Engineer: The target is a bacterial DUF4160 domain-containing protein: MPKLFEYLGIIIMFYSNEHEPIHVHGKFQGMESKAELIIIDGKLVDILIKEVRGKRPLEPAKQKDFKEFVAAFSDQIIQRWIDYFVYHKSITCIHIEGRVKR

The starting binder is an antibody Fv: VH: EVQLVQSGAEVKKPGESLKISCKGSGYSFKYVLIGWVRQMPGKGLEWMGMILPDGGDTRYSPSFQGQVTISADKSITTAYLQWSSLKASDTAMYYCARITVGGGELIVDPWGQGTLVTVSS VL: DIVMTQTPLSSPVTLGQPASISCRSSQSLYTGRVGNQLSWLQQRPGQPPRLLIYKVSNRFSGVPDRFSGSGAGTDFTLKISRVEAEDVGVYYCMQLGFGPWTFGGGTKVEIK

Predicted starting complex, target first:
């Protein structure tokens, strides 16, 4: 599955979409968490951080970094989901320099 | 509540231009696609193409590439289907439909009421 | 392009009896990036299409439970457990897993 971004050492990527909301995984040093983007009638209404079965979750500081990134880049994540899954385009990983701001 | 309302029926002559509309209401145009479908008299459904109105990215079925233009104006939540020079073979019912990408499923709902285009000498 | 082949072309059915409509894709829909994006649409006479089933087996909101979908890979089925008069119309399968998206040729359900 394609890598979308690298942010503060966290790899953000798509996984399988079966039976789940649009989601991305954040991976760091063998730890992993998942962010689900809840879209209702074309509107993003929530971002839920979830554990991945069989994986240790991101440590608190990295989990915060991951959630902040997903919130700040939610439009690009959703657009890239459409590009990859609907338009069948290739995805190039983008390295993000510095911290995102609110 | 969520609706797609299409422009009214058109009677045209070959060679004339035409732009029909599909106006959405009751939802955000963000994170949705609008597709266009042709149904020739007495025939089945044909996928023409789609647009992501937020950003303007379009995708056409090969048989319609270069034959029509799909566009959108997100400021008024409207998608368009456009011909520069109509042919008699363009006589058909044209539907728009919304595609939602919310749960990893592609949901094609709602559909517009249809726009009948009649092209004859 | 993925060709969607529907059978039968016409399905005359006695009221209260079941109907079964088959849709076969020219290649597996599981290998699409969004996997098994097979929808069923109903078009009543003189009306626009309406969504019945999405992603093979999920009944859309407001669709009666007499409609069910099943299948995987290349073979998909829509069943109507007890046909009612309001079920008259043309039914289409539609694949949304590979561009361009394509429809089956349609199956006309009518009361005999």
């Amino acid at each position: 599955m394609p890598k979308l971004f690298e942010y503060l050492g966290i790899i953000i990527m798509f996984y399988s979409n079966e039976h789940e909301p649009i989601h991305v995984h954040g991976k760091f040093q063998g730890m992993e968490s998942k962010a689900e983007l809840i879209i209702i009638d074309g509107k993003l209404v929530d971002i839920l951080i979830k554990e991945v079965r069989g994986k240790r979750p991101l440590e608190p500081a990295k989990q915060k970094d991951f959630k902040e990134f997903v919130a700040a880049f939610s439009d690009q994540i959703i657009q890239r989901w459409i590009d990859y899954f609907v338009y069948h385009k290739s995805i190039t990983c983008i390295h993000i320099e510095g911290r995102v701001k609110r | 509540e969520v609706q797609l309302v299409q422009s009214g029926a058109e009677v045209k002559k070959p060679g004339e231009s035409l732009k029909i509309s599909c106006k959405g209401s009751g939802y955000s145009f963000k994170y949705v696609l609008i597709g266009w479908v042709r149904q020739m008299p007495g025939k089945g459904l044909e996928w023409m193409g789609m647009i992501l109105p937020d950003g303007g990215d379009t995708r056409y079925s090969p048989s319609f590439q270069g034959q029509v233009t799909i566009s959108a104006d997100k400021s008024i939540t409207t998608a368009y289907l456009q011909w520069s020079s109509l042919k008699a073979s363009d006589t058909a019912m044209y539907y728009c439909a919304r595609i939602t990408v919310g749960g990893g499923e592609l949901i094609v709902d709602p559909w517009g009421q249809g726009t009948l285009v009649t092209v004859s000498s | 392009d993925i060709v969607m082949t529907q059978t039968p072309l016409s399905s005359p059915v006695t009221l209260g009896q079941p109907a079964s409509i088959s849709c076969r894709s020219s290649q597996s829909l599981y290998t699409g990036r969004v996997g098994n994006q097979l929808s069923w649409l109903q078009q009543r006479p003189g009306q626009p299409p309406r969504l019945l089933i999405y992603k093979v087996s999920n009944r859309f909101s407001g669709v009666p439970d007499r409609f069910s979908g099943s299948g995987a890979g290349t073979d998909f089925t829509l069943k109507i457990s007890r046909v009612e008069a309001e079920d008259v119309g043309v039914y289409y399968c539609m694949q949304l897993g590979f561009g361009p998206w394509t429809f089956g040729g349609g199956t006309k359900v009518e009361i005999k």

What does the site look like?

Analyst: All structures and binding effects here come from computation, not measurement. Numbering is sequential along each chain; binder residues are marked heavy-chain or light-chain, and unmarked residues are the target's.

The site centres on a largely hydrophobic helical stretch containing Trp81, Ile82, Phe85, Val86 and Tyr87. Around it, heavy-chain Lys30 and heavy-chain Arg98 form salt bridges with Asp75 and Asp41, respectively.

Engineer: Does tryptophan in place of light-chain Arg33 disrupt association with the target?

Analyst: No, predicted association is unaffected. Arginine hydrogen-bonds to the backbone of Tyr84 and His88. Tryptophan gives up those bonds but stays against Tyr84 and Phe85 and reaches Met1, Tyr15 and Ser16, perhaps an even trade. The starting design remains the current lead.

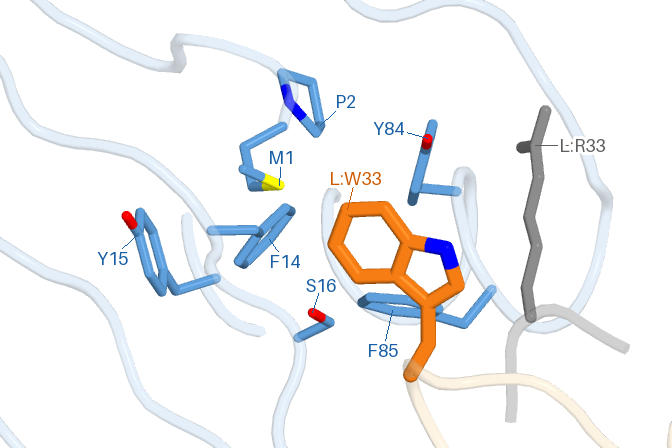
Tryptophan (orange) in place of light-chain Arg33 (gray, overlaid on the new pose), with target residues including Met1, Tyr15, Tyr84 and Phe85 in blue. Throughout, dashed lines are the polar contacts of just the one model drawn; the discussion ignores those that don't recur across predictions.

Engineer: Do isoleucine in place of heavy-chain Leu33 and methionine in place of light-chain Trp101 hurt binding?

Analyst: No, modelled binding is essentially unchanged, so the lead stays. The original side chains rest on Tyr87 and Val86, while their replacements only graze the target. The contacts don't explain why that loss is tolerated.

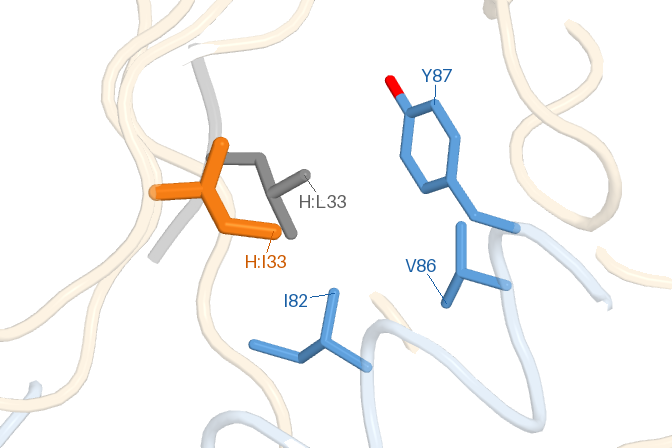
Isoleucine in place of heavy-chain Leu33, with target Ile82, Val86 and Tyr87.

Engineer: Any binding penalty from tyrosine in place of heavy-chain Arg98 and glutamate in place of light-chain Gly97?

Analyst: None predicted, and no bonus either, so neither is kept. The Asp41 salt bridge disappears, and glutamate, like glycine, only skims His88. New packing between heavy-chain Leu106 and Val86 may compensate.

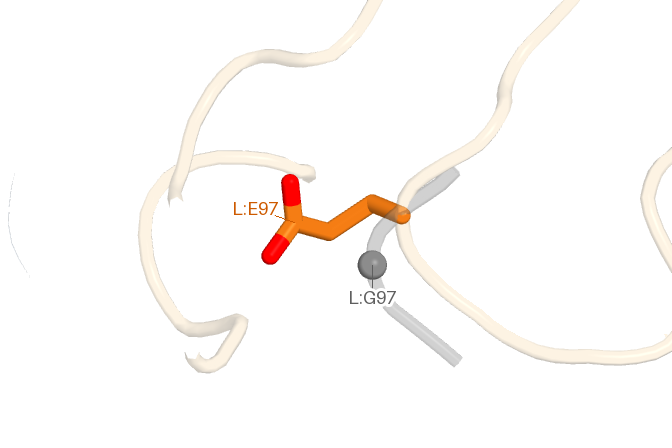
Glutamate in place of light-chain Gly97, with no target residue close enough to draw.

Engineer: Do valine in place of heavy-chain Arg59 and glutamine in place of light-chain Arg33 disrupt association?

Analyst: No, computed association is about the same, and the lead stands. Both arginines' hydrogen bonds to the target backbone go, but valine still meets Tyr87 and glutamine meets Phe85. A new backbone hydrogen bond from light-chain Gly99 to His88 may offset the loss.

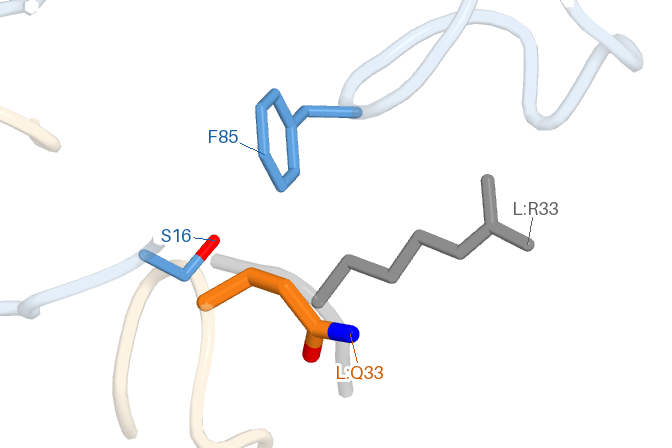
Glutamine in place of light-chain Arg33, the old binder overlaid on the new pose, with target Ser16 and Phe85.

Engineer: Do phenylalanine in place of heavy-chain Leu52 and leucine in place of light-chain Val34 hurt binding?

Analyst: No, they are predicted to help, and this candidate becomes the current lead. Phenylalanine lies against Gln79 and Ile82, where its predecessor offered a backbone hydrogen bond to Tyr87. The new leucine keeps valine's Phe85 contact and adds Asn17 and Trp81. Both plausibly bury more hydrophobic surface, though their shares can't be separated.

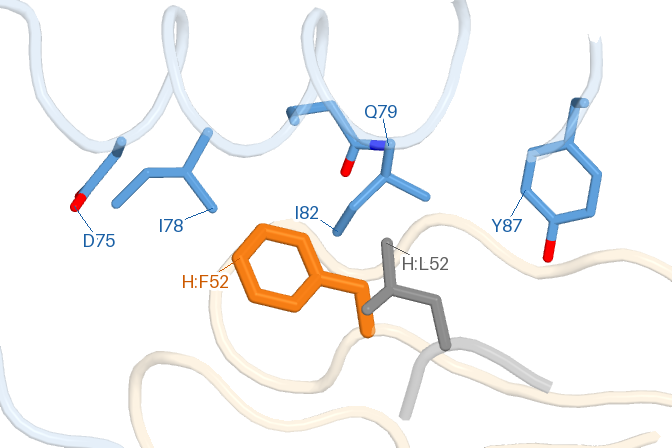
Phenylalanine in place of heavy-chain Leu52, with target Gln79, Ile82 and Tyr87.

Engineer: Any penalty from phenylalanine in place of heavy-chain Gly102?

Analyst: Yes, a predicted penalty, so glycine stays. It sits lightly beside Pro21, Ile22 and Ile39, and the ring merely brushes Ile39 and Ile40. Heavy-chain Lys30 also loses its salt bridge. The bulk may shift the loop without finding a pocket.

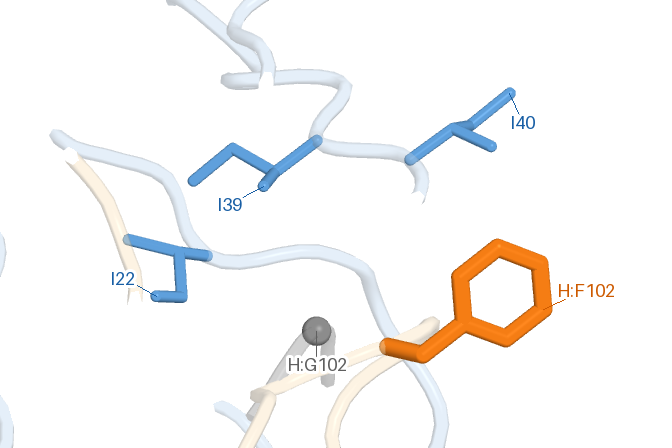
Phenylalanine in place of heavy-chain Gly102, with target Ile22, Ile39 and Ile40.

Engineer: Do tyrosine in place of heavy-chain Leu33 and aspartate in place of light-chain Trp101 disrupt association?

Analyst: Yes, modelled association is disrupted, and both are dropped. Tyrosine preserves the Ile82 contact that leucine makes in the current lead, but aspartate abandons Val86, and two polar links to Asp75 vanish. A charge probably suits Val86 less than tryptophan or methionine does, although tyrosine may share the blame.

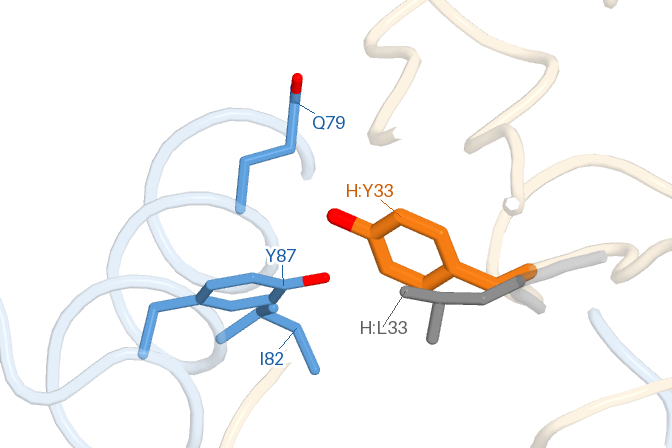
Tyrosine in place of heavy-chain Leu33, with target Gln79, Ile82 and Tyr87.

Engineer: Do serine in place of heavy-chain Arg98 and tryptophan in place of light-chain Arg33 hurt binding?

Analyst: Yes, they hurt predicted binding badly, so both arginines stay. The Asp41 salt bridge goes, along with hydrogen bonds to the backbone of Tyr84 and Lys89, and heavy-chain Ser28 loses its hold on Gly42. Each arginine is replaceable in the starting design, so the cost may reflect their joint loss, serine itself or the changed lead.

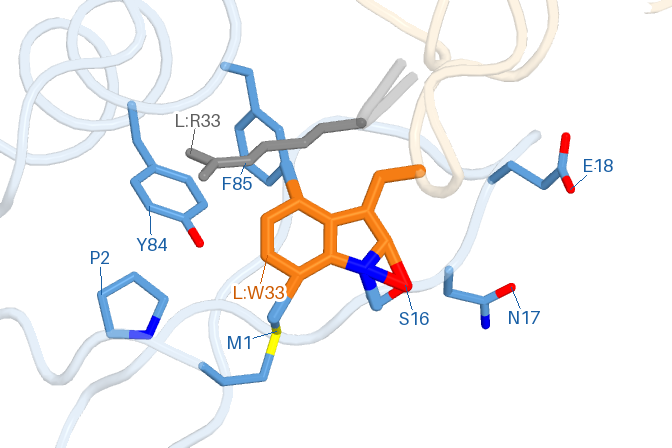
Tryptophan in place of light-chain Arg33, the old binder overlaid on the new pose, with target Met1, Ser16, Tyr84 and Phe85.

Engineer: Any penalty from glycine in place of light-chain Leu34?

Analyst: Yes, a computed penalty, so leucine is retained. Its packing against Asn17, Trp81 and Phe85 dwindles to glancing contact with Glu18 and Phe85. With no other substitution present, this suggests that covering the aromatic patch matters.

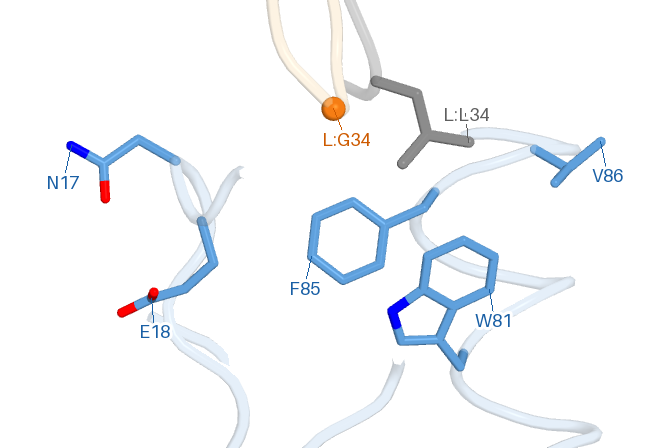
Glycine in place of light-chain Leu34, with target Asn17, Trp81 and Phe85.

Engineer: Does isoleucine in place of heavy-chain Val101 disrupt association?

Analyst: No, predicted association is promoted, making this the current lead. Valine meets Trp81, whereas isoleucine spans Ile22, Trp81 and Ile82, so the extra carbon seems to fill a hydrophobic recess. Nearby, heavy-chain Gly104 gains a backbone-to-backbone hydrogen bond with Glu20.

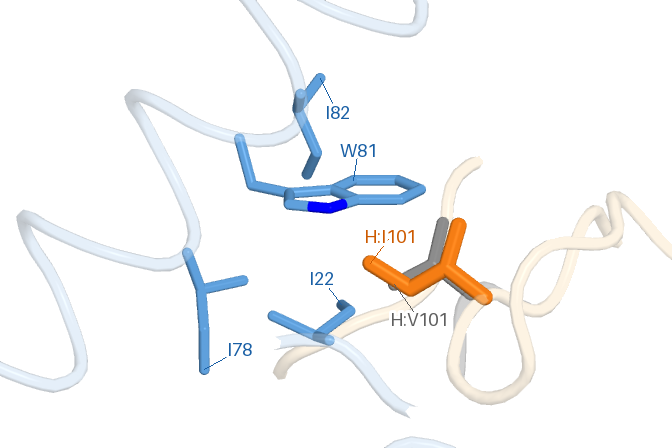
Isoleucine in place of heavy-chain Val101, with target Ile22, Trp81 and Ile82.

Engineer: Do aspartate in place of heavy-chain Ser28 and valine in place of heavy-chain Ile101 hurt binding?

Analyst: Yes, modelled binding suffers greatly, and the lead holds. Serine hydrogen-bonds to the backbone of Asp41 and Gly42; aspartate loses both bonds, perhaps repelled by Asp41. Valine gives up Ile82 and reverses the previous gain, so both probably contribute.

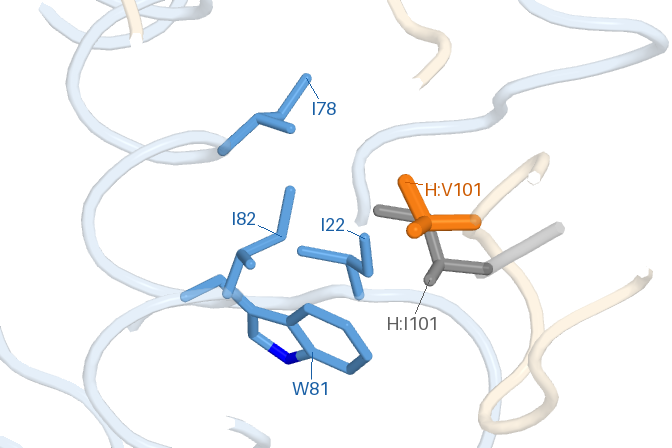
Valine in place of heavy-chain Ile101, with target Ile22, Trp81 and Ile82.

Engineer: Any penalty from leucine in place of heavy-chain Gly102 and tyrosine in place of heavy-chain Gly103?

Analyst: Yes, a penalty is expected, so the glycines remain. Tyrosine adds packing along His19, Glu20 and Pro21, but leucine finds no stable partner, and heavy-chain Asp57 loses its bond to Gln79. The loop may need glycine's backbone freedom more than extra contact.

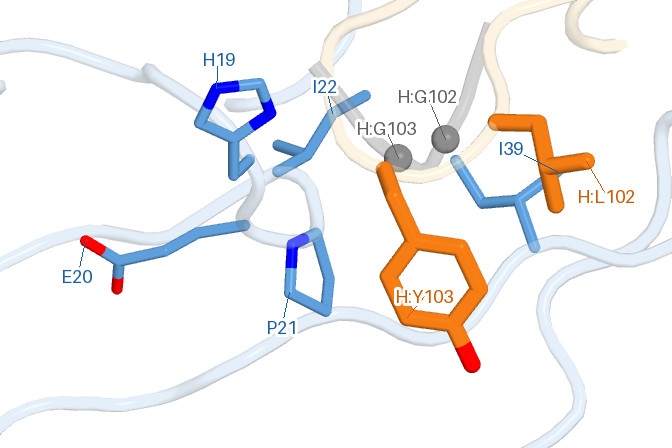
Leucine and tyrosine in place of heavy-chain Gly102 and heavy-chain Gly103, with target His19, Glu20 and Pro21.

Engineer: Do leucine in place of heavy-chain Asp57 and arginine in place of heavy-chain Gly104 disrupt association?

Analyst: Yes, computed association is severely disrupted, and neither is kept. Aspartate's hydrogen bonds to Gln79 and Tyr87 go, as does glycine's to Glu20, and both replacements hardly reach the target. Removing a negative charge near Asp83 apparently can't make up for that.

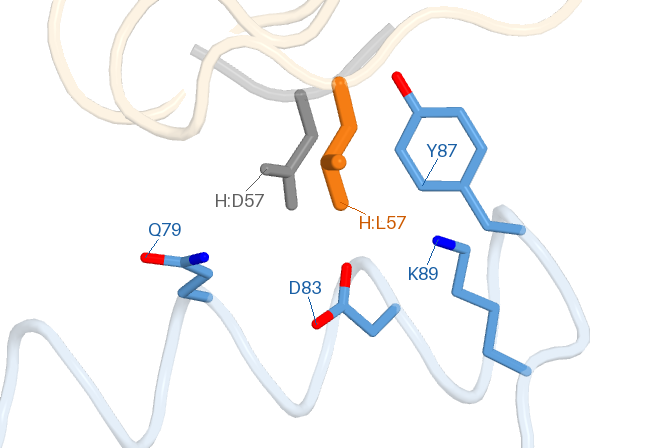
Leucine in place of heavy-chain Asp57, with target Gln79, Asp83 and Tyr87.

Engineer: Do asparagine in place of heavy-chain Asp54 and serine in place of light-chain Gly99 hurt binding?

Analyst: No, they help predicted binding, and both enter the current lead. Aspartate puts a like charge beside Asp75, whereas the similarly shaped, neutral asparagine hydrogen-bonds to it. Serine, like glycine, only grazes His88. Relief of repulsion is the likelier cause, though this candidate doesn't isolate it.

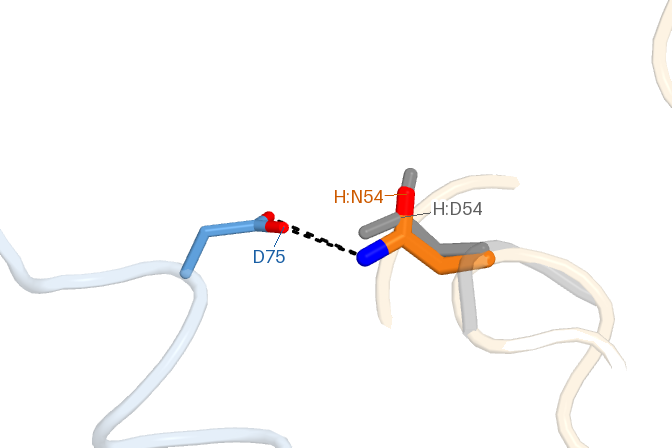
Asparagine in place of heavy-chain Asp54, with target Asp75.

Engineer: Any penalty from lysine in place of heavy-chain Arg59 and phenylalanine in place of light-chain Leu34?

Analyst: Yes, a modelled penalty, leaving the lead unchanged. Lysine reproduces arginine's contacts with Tyr87. Phenylalanine keeps Trp81 and Phe85 but loses Asn17, while light-chain Arg33 lets go of Tyr84 and heavy-chain Gly104 of Glu20. The ring may be displacing its neighbours.

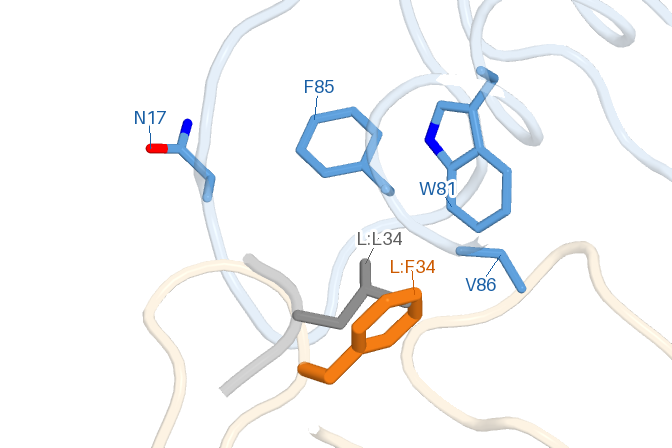
Phenylalanine in place of light-chain Leu34, with target Asn17, Trp81 and Phe85.

Engineer: Do tyrosine in place of heavy-chain Phe52 and glycine in place of light-chain Ser99 disrupt association?

Analyst: No, predicted association is unaffected, and the lead stays. Either ring lies against Gln79 and Ile82, and either small residue just skims His88. Neither hydroxyl appears to matter much.

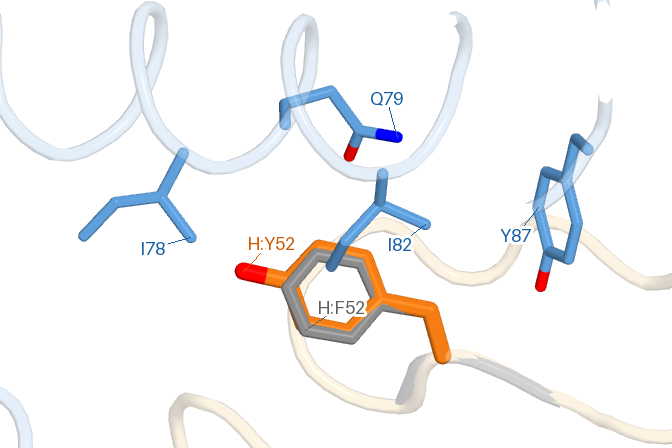
Tyrosine in place of heavy-chain Phe52, with target Gln79, Ile82 and Tyr87.

Engineer: Do histidine in place of heavy-chain Phe52 and tyrosine in place of light-chain Leu34 hurt binding?

Analyst: Yes, computed binding falls sharply, so both are set aside. Histidine keeps phenylalanine's contacts and adds a hydrogen bond to Gln79, but tyrosine loses Asn17 and Phe85, and heavy-chain Asn54 loses Asp75. More polar rings may suit these surfaces poorly, or tyrosine may simply be too large.

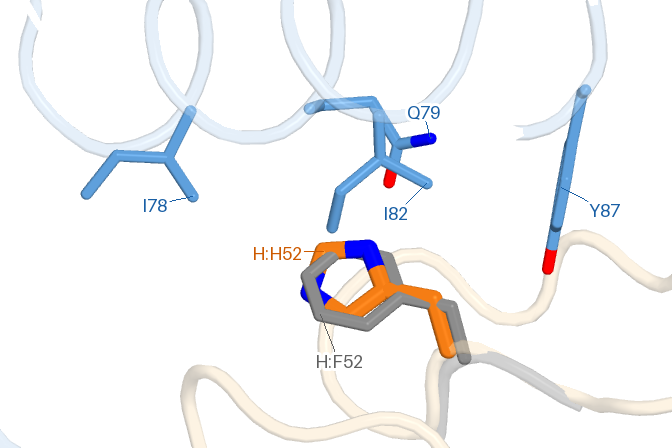
Histidine in place of heavy-chain Phe52, with target Gln79, Ile82 and Tyr87.

Engineer: Any penalty from proline in place of heavy-chain Gly104 and glycine in place of light-chain Leu34?

Analyst: Yes, a predicted penalty, and neither carries forward. Proline, which has no backbone amide hydrogen, rests against Asn17, Glu18 and His19 but loses the Glu20 bond. Glycine again strips away leucine's packing. Since that is costly alone, proline's own effect is unclear.

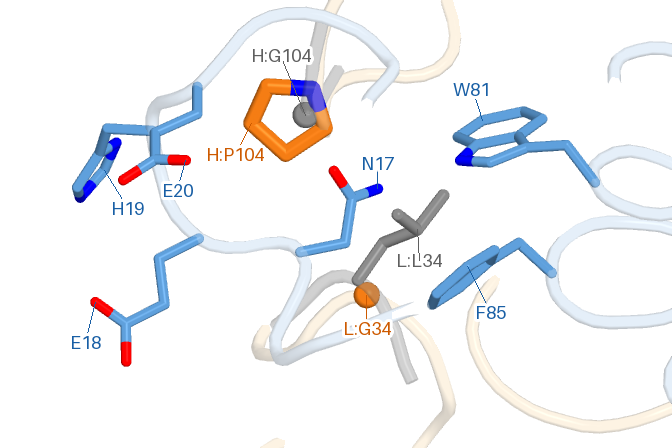
Proline in place of heavy-chain Gly104 and glycine in place of light-chain Leu34, with target Asn17, Glu20, Trp81 and Phe85.

Engineer: Which candidate comes out best overall?

Analyst: The one carrying heavy-chain Phe52, heavy-chain Asn54, heavy-chain Ile101, light-chain Leu34 and light-chain Ser99. It is predicted to bind far better than the start, with a confidently modelled interface.

Its sequence is: VH: EVQLVQSGAEVKKPGESLKISCKGSGYSFKYVLIGWVRQMPGKGLEWMGMIFPNGGDTRYSPSFQGQVTISADKSITTAYLQWSSLKASDTAMYYCARITIGGGELIVDPWGQGTLVTVSS VL: DIVMTQTPLSSPVTLGQPASISCRSSQSLYTGRLGNQLSWLQQRPGQPPRLLIYKVSNRFSGVPDRFSGSGAGTDFTLKISRVEAEDVGVYYCMQLGFSPWTFGGGTKVEIK

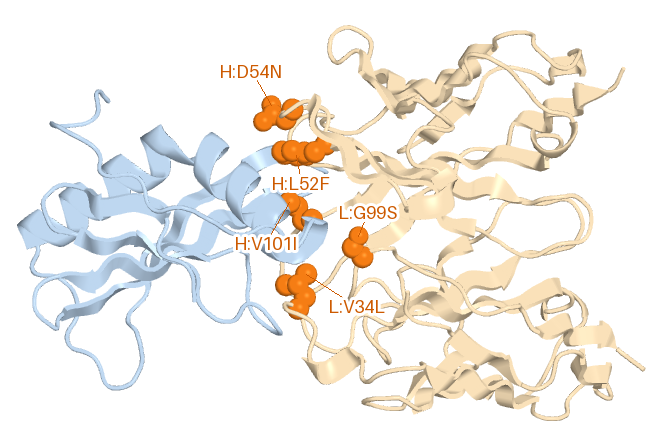
The whole final complex, with the target pale blue, the binder pale orange and side chains that differ from the start as orange spheres.

Engineer: What does this target want from a binder?

Analyst: The predictions favor well-sized hydrophobic side chains over the helical patch: isoleucine at heavy-chain 101 against Ile22, Trp81 and Ile82, phenylalanine or tyrosine at heavy-chain 52 against Gln79 and Ile82, and leucine at light-chain 34 across Trp81 and Phe85.

Around that core they favor polar partners. Heavy-chain Tyr31 and heavy-chain Asn54 hydrogen-bond to Asp75, heavy-chain Ser28 to the backbone of Asp41 and Gly42, and heavy-chain Asp57 to Gln79. They also favor keeping the glycines at heavy-chain positions 102 to 104, beside the target's Glu20 loop.

Single substitutions argue against phenylalanine at heavy-chain 102 and glycine at light-chain 34. Paired substitutions argue, less certainly, against aromatic rings at light-chain 34, negative charges facing Asp41, Asp75 or Val86, and giving up heavy-chain Arg98 and light-chain Arg33 together.